The binder covers a surface of a probable molybdenum cofactor guanylyltransferase from Synergistales that combines an arginine-rich N-terminal loop, a helical patch carrying a lysine, and exposed aromatic residues in loops and near the C-terminus.

Target sequence: MRMRRCIPRVEPGAHMDASLVILGGGRGTRMGGNKLFLSVGGRFLWEVMLQRMAPWFREVIMSVGPRDVGPLSGLLPPAAPGGVPIRVAVDRSEALGPLEGLRSALAEARSGWAFAVGCDMPLVQHAVVRKMWSLMESRSMVICARLGGFLEPLHAFYSTGCLPAVDDAISRGERRLKGFYHQVEVTVVEEESLRYLPYRRSFLGVNTPKDLADRLDQLGAAPPWVIE

Starting 90-residue minibinder: NEFKVENLQDALDETKRAIEEQDKGADIFDLIGMLRQIVVFGLRNIDFDDQDKEELREIGDALENMGDNQSILRQLIDTMVEIAEEKLAE

Predicted complex (target, then binder):
């Protein structure tokens, strides 16, 4: 019997100098419920995401509407895995949309950058996020991928320097994350730059209870890096 | 997916080429991505024994978690070469 090879144990460790922002959704229109509180197997999607992603970043910010603050606060651990601090950012009102969620999170962030992700994205891939981070240019204010011709603003980096443009867009009635992009320098990560990485699954959002169950069963059945 | 490894010899050749690319300063995340694909190929297509399979899974986990650590990348590449060479010698 041959000796077992010594393979380095790697903690998810050298964190990016950025905040993780998990954007709480509004009410789920197809389901009549709030995606922030969807769960499978006794775990919320955001709990799965915290377990996997929090160690990549300096802090976690849960971005939610005012009605969700109480229920969420009762469910949050004192810290995320790795001792990473968790904070809550709150929309100024319920009806301001996802751009307000980004604004409130950026206002709370203690790093100069945030990675913003939907609360329904349990398969975000470390290497994809790291690759996007590595493509930052000195003038970048947003780092956002384009897949199949479409920007992916709910899997993207935002500088806190975006705040004036975000505030301006909200004041004019804009609710969509992409609505302020024309006012700032956006570094677009083209699909070709990600071709060696499992990027498609990194961007998958879960939209229905069945889709949620199928994705979490996949996540539980195999290491995340082998899941399609 | 422009992965072109079809057999164990291809996997070995591409793993060794990763050493050369690392020495030339290739983007570490591109190397991680390619090596990950080689690990998945090996686990799915090559009849490794249980010990080698477990070691390959540990390599895959390390590739997922290592960030931009060049020294760890090199250790993982060297171990993958050893596994492939020993399997080819059977």
């Amino acid at each position: 019997m041959r000796m077992r090879r010594c393979i380095p144990r790697v903690e998810p460790g050298a964190h990016m100098d950025a905040s993780l922002v998990i954007l709480g959704g509004g009410r789920g229109t197809r389901m009549g419920g709030n995606k922030l509180f969807l769960s499978v197997g006794g775990r919320f999607l955001w709990e799965v995401m915290l377990q996997r992603m929090a160690p990549w970043f300096r802090e976690v910010i849960m971005s939610v509407g005012p009605r969700d603050v109480g229920p969420l606060s009762g469910l949050l651990p004192p810290a995320a895995p790795g001792g990473v601090p968790i904070r809550v950012a709150v929309d100024r009102s319920e009806a301001l949309g996802p751009l307000e969620g980004l604004r409130s999170a950026l206002a709370e962030a203690r790093s100069g950058w945030a990675f913003a992700v939907g609360c329904d994205m349990p398969l975000v891939q470390h290497a994809v996020v790291r690759k996007m981070w590595s493509l930052m240019e000195s003038r970048s204010m947003v780092i956002c991928a384009r897949l199949g011709g479409f920007l992916e603003p709910l899997h993207a980096f935002y500088s806190t320097g975006c705040l004036p443009a975000v505030d301006d867009a909200i004041s004019r009635g804009e609710r969509r994350l992409k609505g302020f992009y024309h006012q700032v320098e956006v570094t677009v990560v083209e699909e070709e730059s990600l071709r060696y990485l499992p990027y498609r699954r990194s961007f998958l959002g879960v939209n229905t209870p069945k889709d949620l169950a199928d994705r979490l069963d996949q996540l539980g059945a195999a290491p995340p890096w082998v899941i399609e | 997916n422009e992965f072109k490894v079809e057999n164990l010899q291809d996997a070995l050749d591409e793993t060794k080429r990763a050493i050369e690319e690392q020495d030339k300063g290739a983007d570490i995340f591109d190397l991680i991505g390619m090596l990950r694909q080689i690990v998945v190929f090996g686990l799915r297509n090559i009849d490794f024994d249980d010990q080698d399979k477990e070691e390959l899974r540990e390599i895959g986990d390390a590739l997922e978690n290592m960030g931009d650590n060049q020294s760890i990348l090199r250790q993982l590449i060297d171990t993958m070469v050893e596994i492939a060479e020993e399997k080819l010698a059977e």

Binder helix 2 lies against target K131, Y196 and W225, while helices 3 and 4 run along the target's N-terminal stretch from R2 to P12. All structures and binding changes here are computed by a prediction model, not measured. Each mutant is built on the best design so far, the incumbent, and compared with it.

## Mutant 1: Q37K/D52E/I83P

Binder Q37 hydrogen-bonds to the backbone of target Y196, D52 forms salt bridges with target R2 and R5, and I83 rests against R5. Once these mutations are made, the binder is predicted to grip far more loosely than the starting design, which remains the incumbent. The model cannot place the mutant with confidence. Proline lacks a backbone NH and could disrupt helix 4, but its effect cannot be separated from the others.

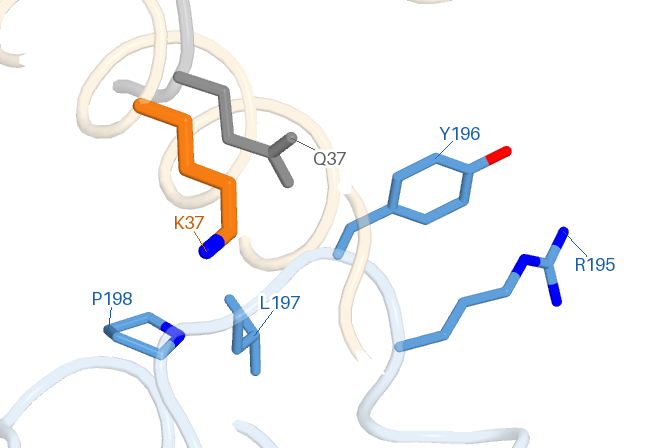
Q37K near target R195, Y196, L197 and P198, with the old side chain gray, the new one orange and target residues blue. Each close-up shows one of several predicted models, with close polar atoms joined by dashes; the discussion ignores those that don't recur across predictions.

## Mutant 2: D27N/D52F

Both mutations remove salt-bridging acids: binder loop residue D27 pairs with target K131, and D52 in helix 3 with target R2 and R5. The mutant is predicted to associate more readily and becomes the incumbent. N27 lies against K131 and hydrogen-bonds to target S134, while F52 leans on R2. Binder R36 also gains a hydrogen bond to target Q125 and a salt bridge to E228, leaving P198. These contacts may outweigh the lost charge pairs, though neither mutation can claim the credit alone.

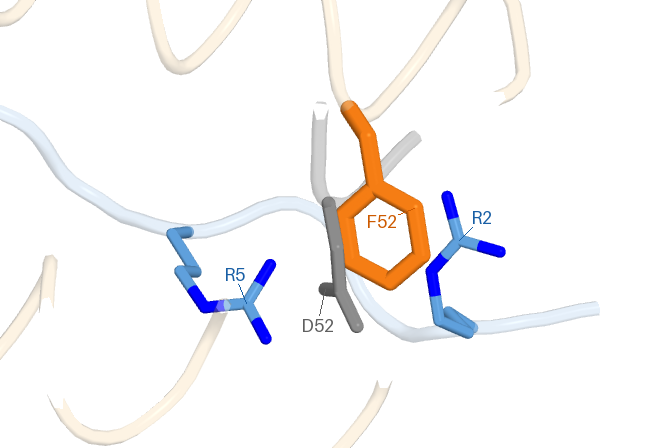
D52F beside target R2 and R5.

## Mutant 3: R36W

Binder R36, in helix 2, now engages target Q125, W225 and E228. Should the binder carry tryptophan here, its predicted affinity falls sharply, so the incumbent stays. No reliable binding arrangement emerges. An indole cannot replace the salt bridge to E228, which may matter in this background.

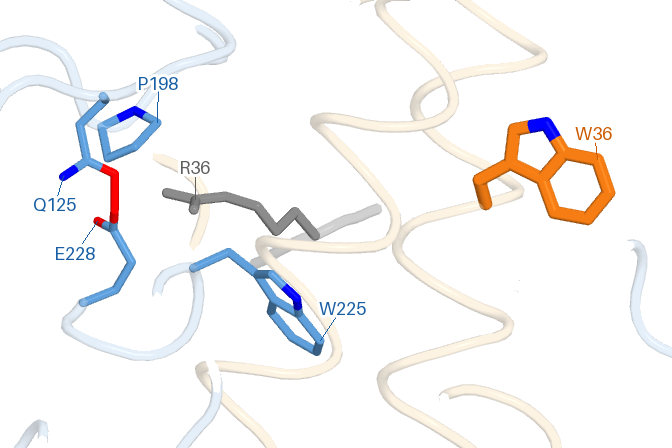
R36W laid onto the earlier design's pose, with target Q125, P198, W225 and E228.

## Mutant 4: R36K/E64R/N65S

Alongside R36 and its contacts with target Q125, W225 and E228, this changes two helix 3 residues. Binder E64 hydrogen-bonds to target W56 and H126, and N65 lies along target V10 to P12. With all three mutations, the modelled grip is much looser, and they are dropped. The placement is uncertain, so no new contacts can be read. Reversing the charge at 64 is the most drastic change, but any of them could contribute.

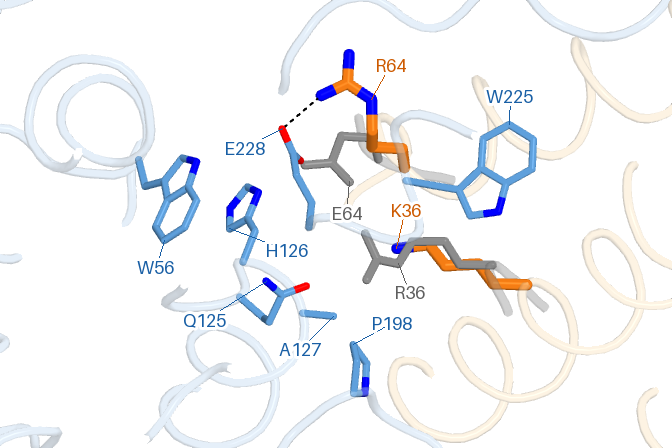
R36K and E64R among target W56, Q125, H126, W225 and E228.

## Mutant 5: N27D

Binder N27, which touches target K131 and hydrogen-bonds to S134, reverts to aspartate. This variant is expected to associate far less readily, and N27 stays. The model finds no convincing complex, although D27 paired with K131 in the starting design, so the contacts do not explain the result. This sequence is simply the start plus D52F, which suggests that the gain in mutant 2 needed N27.

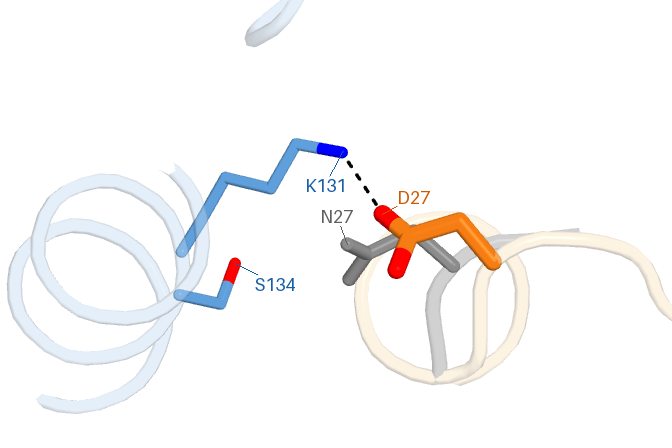
N27D beside target K131 and S134.

## Mutant 6: R36W/A62S

Tryptophan again replaces the binder arginine that reaches target Q125, W225 and E228, and serine replaces A62, a helix 3 residue touching target V10. With this pair, predicted affinity drops steeply and the incumbent is kept. The binding mode is again unresolved. R36W does as much alone, so little can be said about serine except that it offers no rescue.

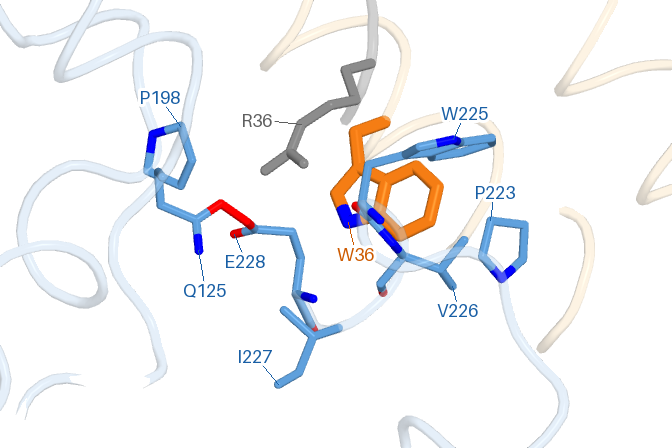
R36W laid onto the earlier design's pose, near target Q125, P198, W225 and E228.

## Mutant 7: A18L/N27D/R36W

Binder A18, in helix 1, has no stable target contact. N27 meets target K131 and S134, and R36 meets Q125, W225 and E228. Once all three are changed, the binder is predicted to grip more tightly, and this becomes the incumbent.

D27 regains its salt bridge to K131, and W36 sits against target P198 and W225, ring-shaped partners that suit an indole. Binder R44 takes over the pairing with E228, while E64 trades its side-chain hydrogen bonds for a salt bridge to target R52. L18 has no persistent target contact and might act through the binder's own packing. N27D and R36W each hurt the prediction alone, so the benefit depends on the combination, with leucine's share untested.

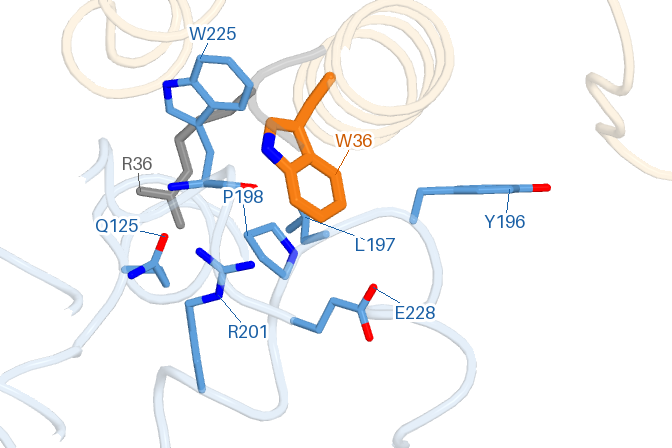
R36W with target Q125, Y196, P198, W225 and E228.

## Mutant 8: F52W

Binder F52 leans on target R2. The tryptophan variant is computed to associate about as readily as the incumbent, so F52 is retained. W52 touches the same arginine, and the larger ring apparently finds nothing more to hold.

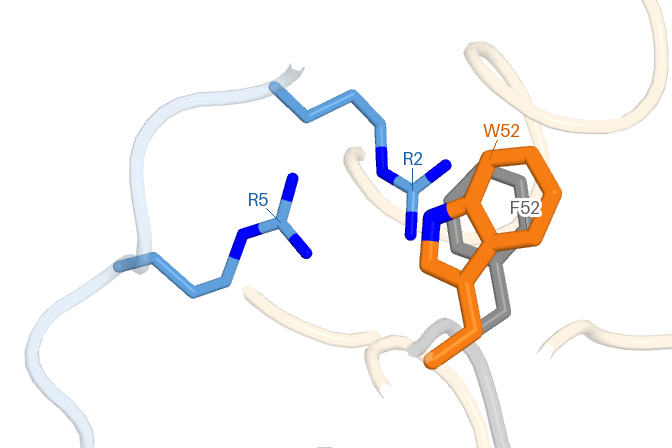
F52W beside target R2 and R5.

## Mutant 9: E86S

Binder E86, near the end of helix 4, forms salt bridges with target R2 and R5. Should it become serine, predicted affinity holds roughly steady, and the incumbent stands. S86 hydrogen-bonds to R5. The charge seems dispensable, perhaps because other binder acids, such as E55, already serve that arginine.

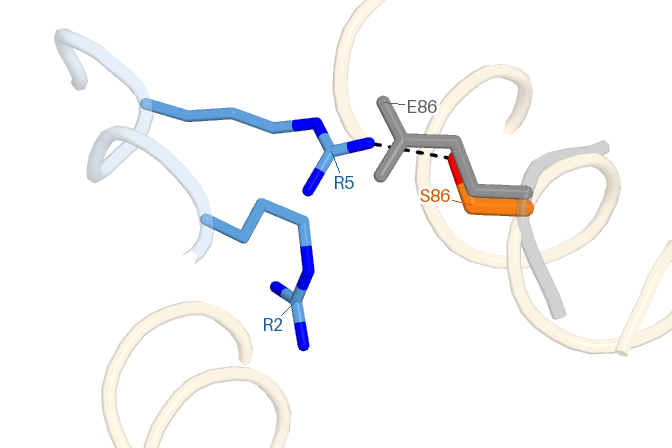
E86S beside target R2 and R5.

## Mutant 10: E55D/T79V

Binder E55, in helix 3, binds both the side chain and backbone of target R5 and touches I7. T79, in helix 4, lies against the same residues. After both mutations, the predicted grip is far looser, and neither is kept. The model loses confidence in the complex. Aspartate may be too short to do both of glutamate's jobs, but valine's lack of a hydroxyl could also matter.

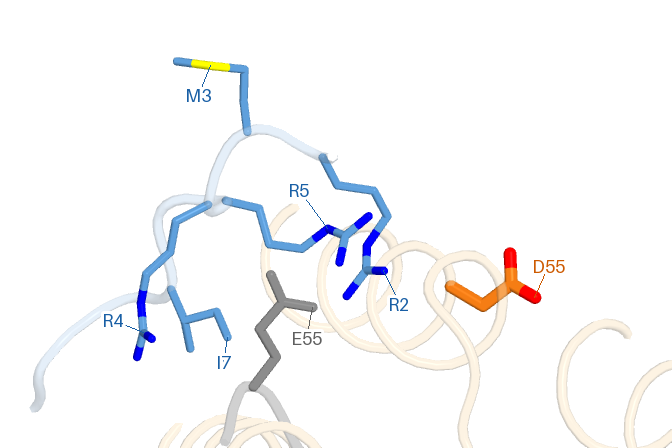
E55D laid onto the earlier design's pose, with target R2, R4, R5 and I7.

## Mutant 11: D30N/E54K

Binder D30, in helix 2, pairs with target K131 and touches Y196, while E54 only grazes target R4. This variant is predicted to associate much less readily, leaving the incumbent in place. There is no dependable pose to inspect. Both mutations make the binder more positive near basic target residues, a plausible cost.

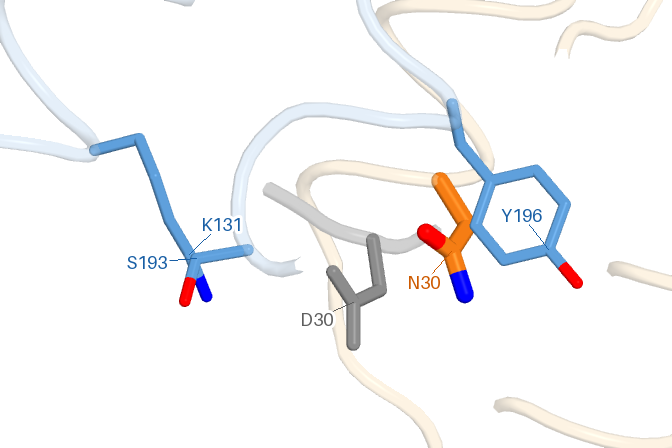
D30N near target K131, S193 and Y196.

## Mutant 12: M34N

Binder M34, in helix 2, rests against target Y196. With asparagine there, predicted affinity falls, so methionine stays. N34 still touches the tyrosine, but binder F3 loses contact with it and Q37 loses its hydrogen bond to that residue's backbone. A long, nonpolar side chain probably seats the ring better than a short amide, helping the neighbouring contacts form.

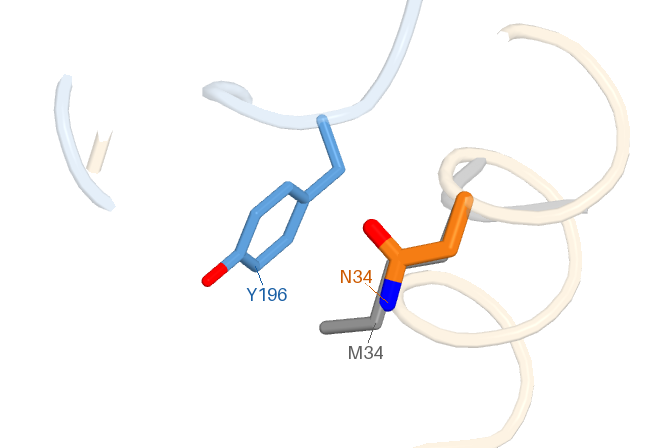
M34N beside target Y196.

## Mutant 13: D30N/V40Q/E64Q

Binder D30 contacts target K131 and Y196, V40 lies against W225, and E64 pairs with target R52 and makes a backbone hydrogen bond to H126. Once all three become amides, the modelled grip is much looser, and the incumbent is unchanged. N30 and Q64 keep their Y196 and H126 contacts but lose the salt bridges. Q40 has no lasting target contact, and binder W36, V39 and L43 all lose their packing against W225. A polar residue may spoil that hydrophobic pocket, though the lost charges confound this reading.

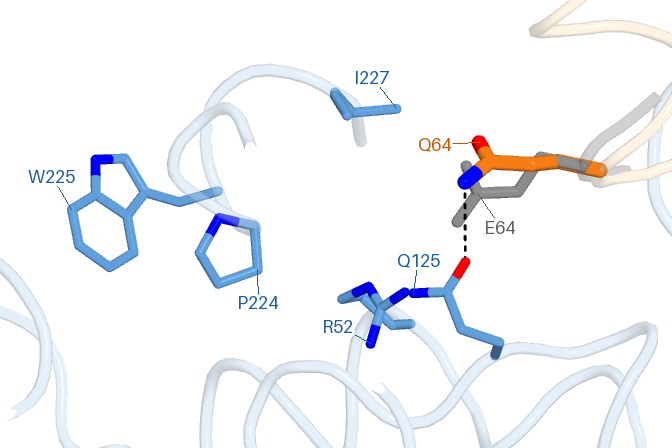
E64Q near target R52, Q125, P224, W225 and I227.

## Mutant 14: F52D

Binder F52, touching target R2, returns to the starting aspartate. The variant is predicted to associate more readily and becomes the incumbent. D52 bridges to both R2 and R5, and binder E2 gains contacts with target Y199 and R200, although binder Q51 and D61 lose hydrogen bonds. A carboxylate plausibly suits these arginines better than either aromatic in this background. Mutant 2 does not contradict this, since its phenylalanine came with D27N.

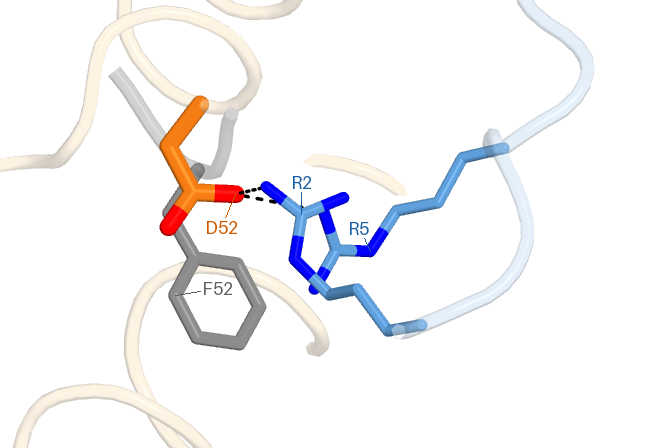
F52D beside target R2 and R5.

## Mutant 15: N1S/T15S/W36R

Binder N1 hydrogen-bonds to target R200, T15 in helix 1 makes no regular target contact, and W36 lies against P198 and W225. Should the binder carry these mutations, its expected affinity falls, so they are discarded. R36 touches the same partners as tryptophan, and S1 makes a backbone hydrogen bond to target Y196. Binder D30 and D61 gain polar contacts, but E2 lets go of Y199 and R200. The shifted N-terminus or the missing indole could be responsible.

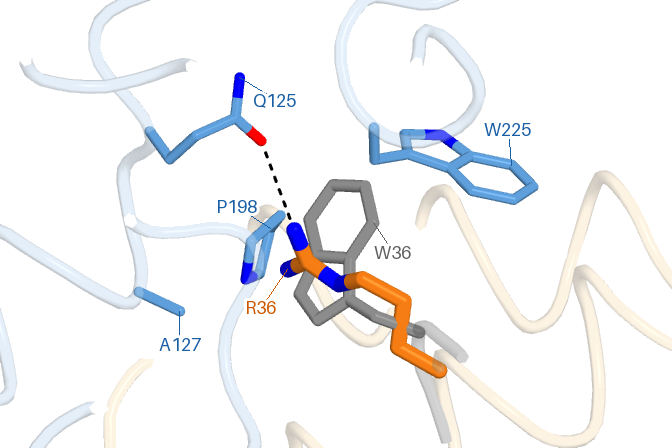
W36R near target Q125, A127, P198 and W225.

## Mutant 16: D49H/E58F/E64D

Binder loop residue D49 pairs with target R2, E58 in helix 3 touches I7, and E64 pairs with target R52. With these mutations, the binder is predicted to grip more loosely, and the incumbent stays. H49 merely brushes R2, and D64 touches W225 but no longer reaches R52. F58 keeps the I7 contact, while binder I59 and N65 lose their packing against I7 and V10. The lost salt bridges are a likely cost, though no mutation is isolated.

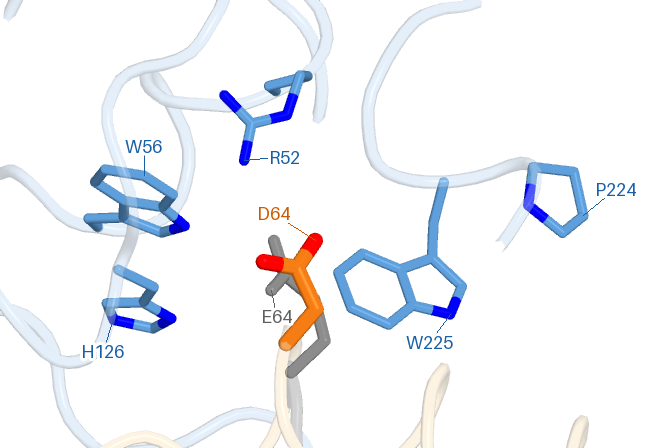
E64D near target R52, W56, H126, P224 and W225.

## What this target wants

The best design overall is mutant 14, with a confidently modelled interface and far better predicted binding than the start. After the reversions, its only net mutations are A18L/R36W, and in this model L18 does reach target Y196.

Final binder: NEFKVENLQDALDETKRLIEEQDKGADIFDLIGMLWQIVVFGLRNIDFDDQDKEELREIGDALENMGDNQSILRQLIDTMVEIAEEKLAE

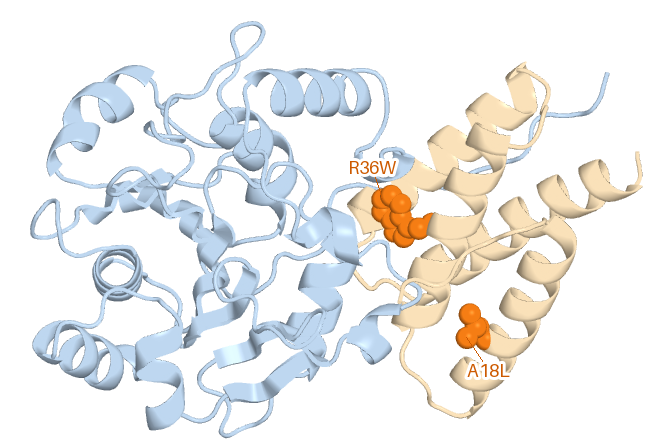
The whole final complex, with the target pale blue, the binder pale orange and side chains that differ from the start as orange spheres.

The predictions favor nonpolar side chains around the target's exposed aromatics. Binder W36, V39, V40 and L43 surround target W225, while L18 and M34 meet Y196, with Q37 bonding to its backbone. Tryptophan at 36 is favored only in company with L18 and D27.

They also favor acids facing the target's basic residues: binder D49, D52 and E55 at target R2 and R5, D27 at K131, and E64 at target R52. The clearest evidence is for aspartate at 52, whereas binder position 86 tolerates serine.

The models argue against a short polar residue at 34. Less certainly, since these mutations came in groups, they disfavor a polar residue at 40, proline in helix 4, shortening E55 or E64, and neutralizing D30 or D49. Because the same mutation can fare very differently in two backgrounds, each preference is best rechecked in the full sequence.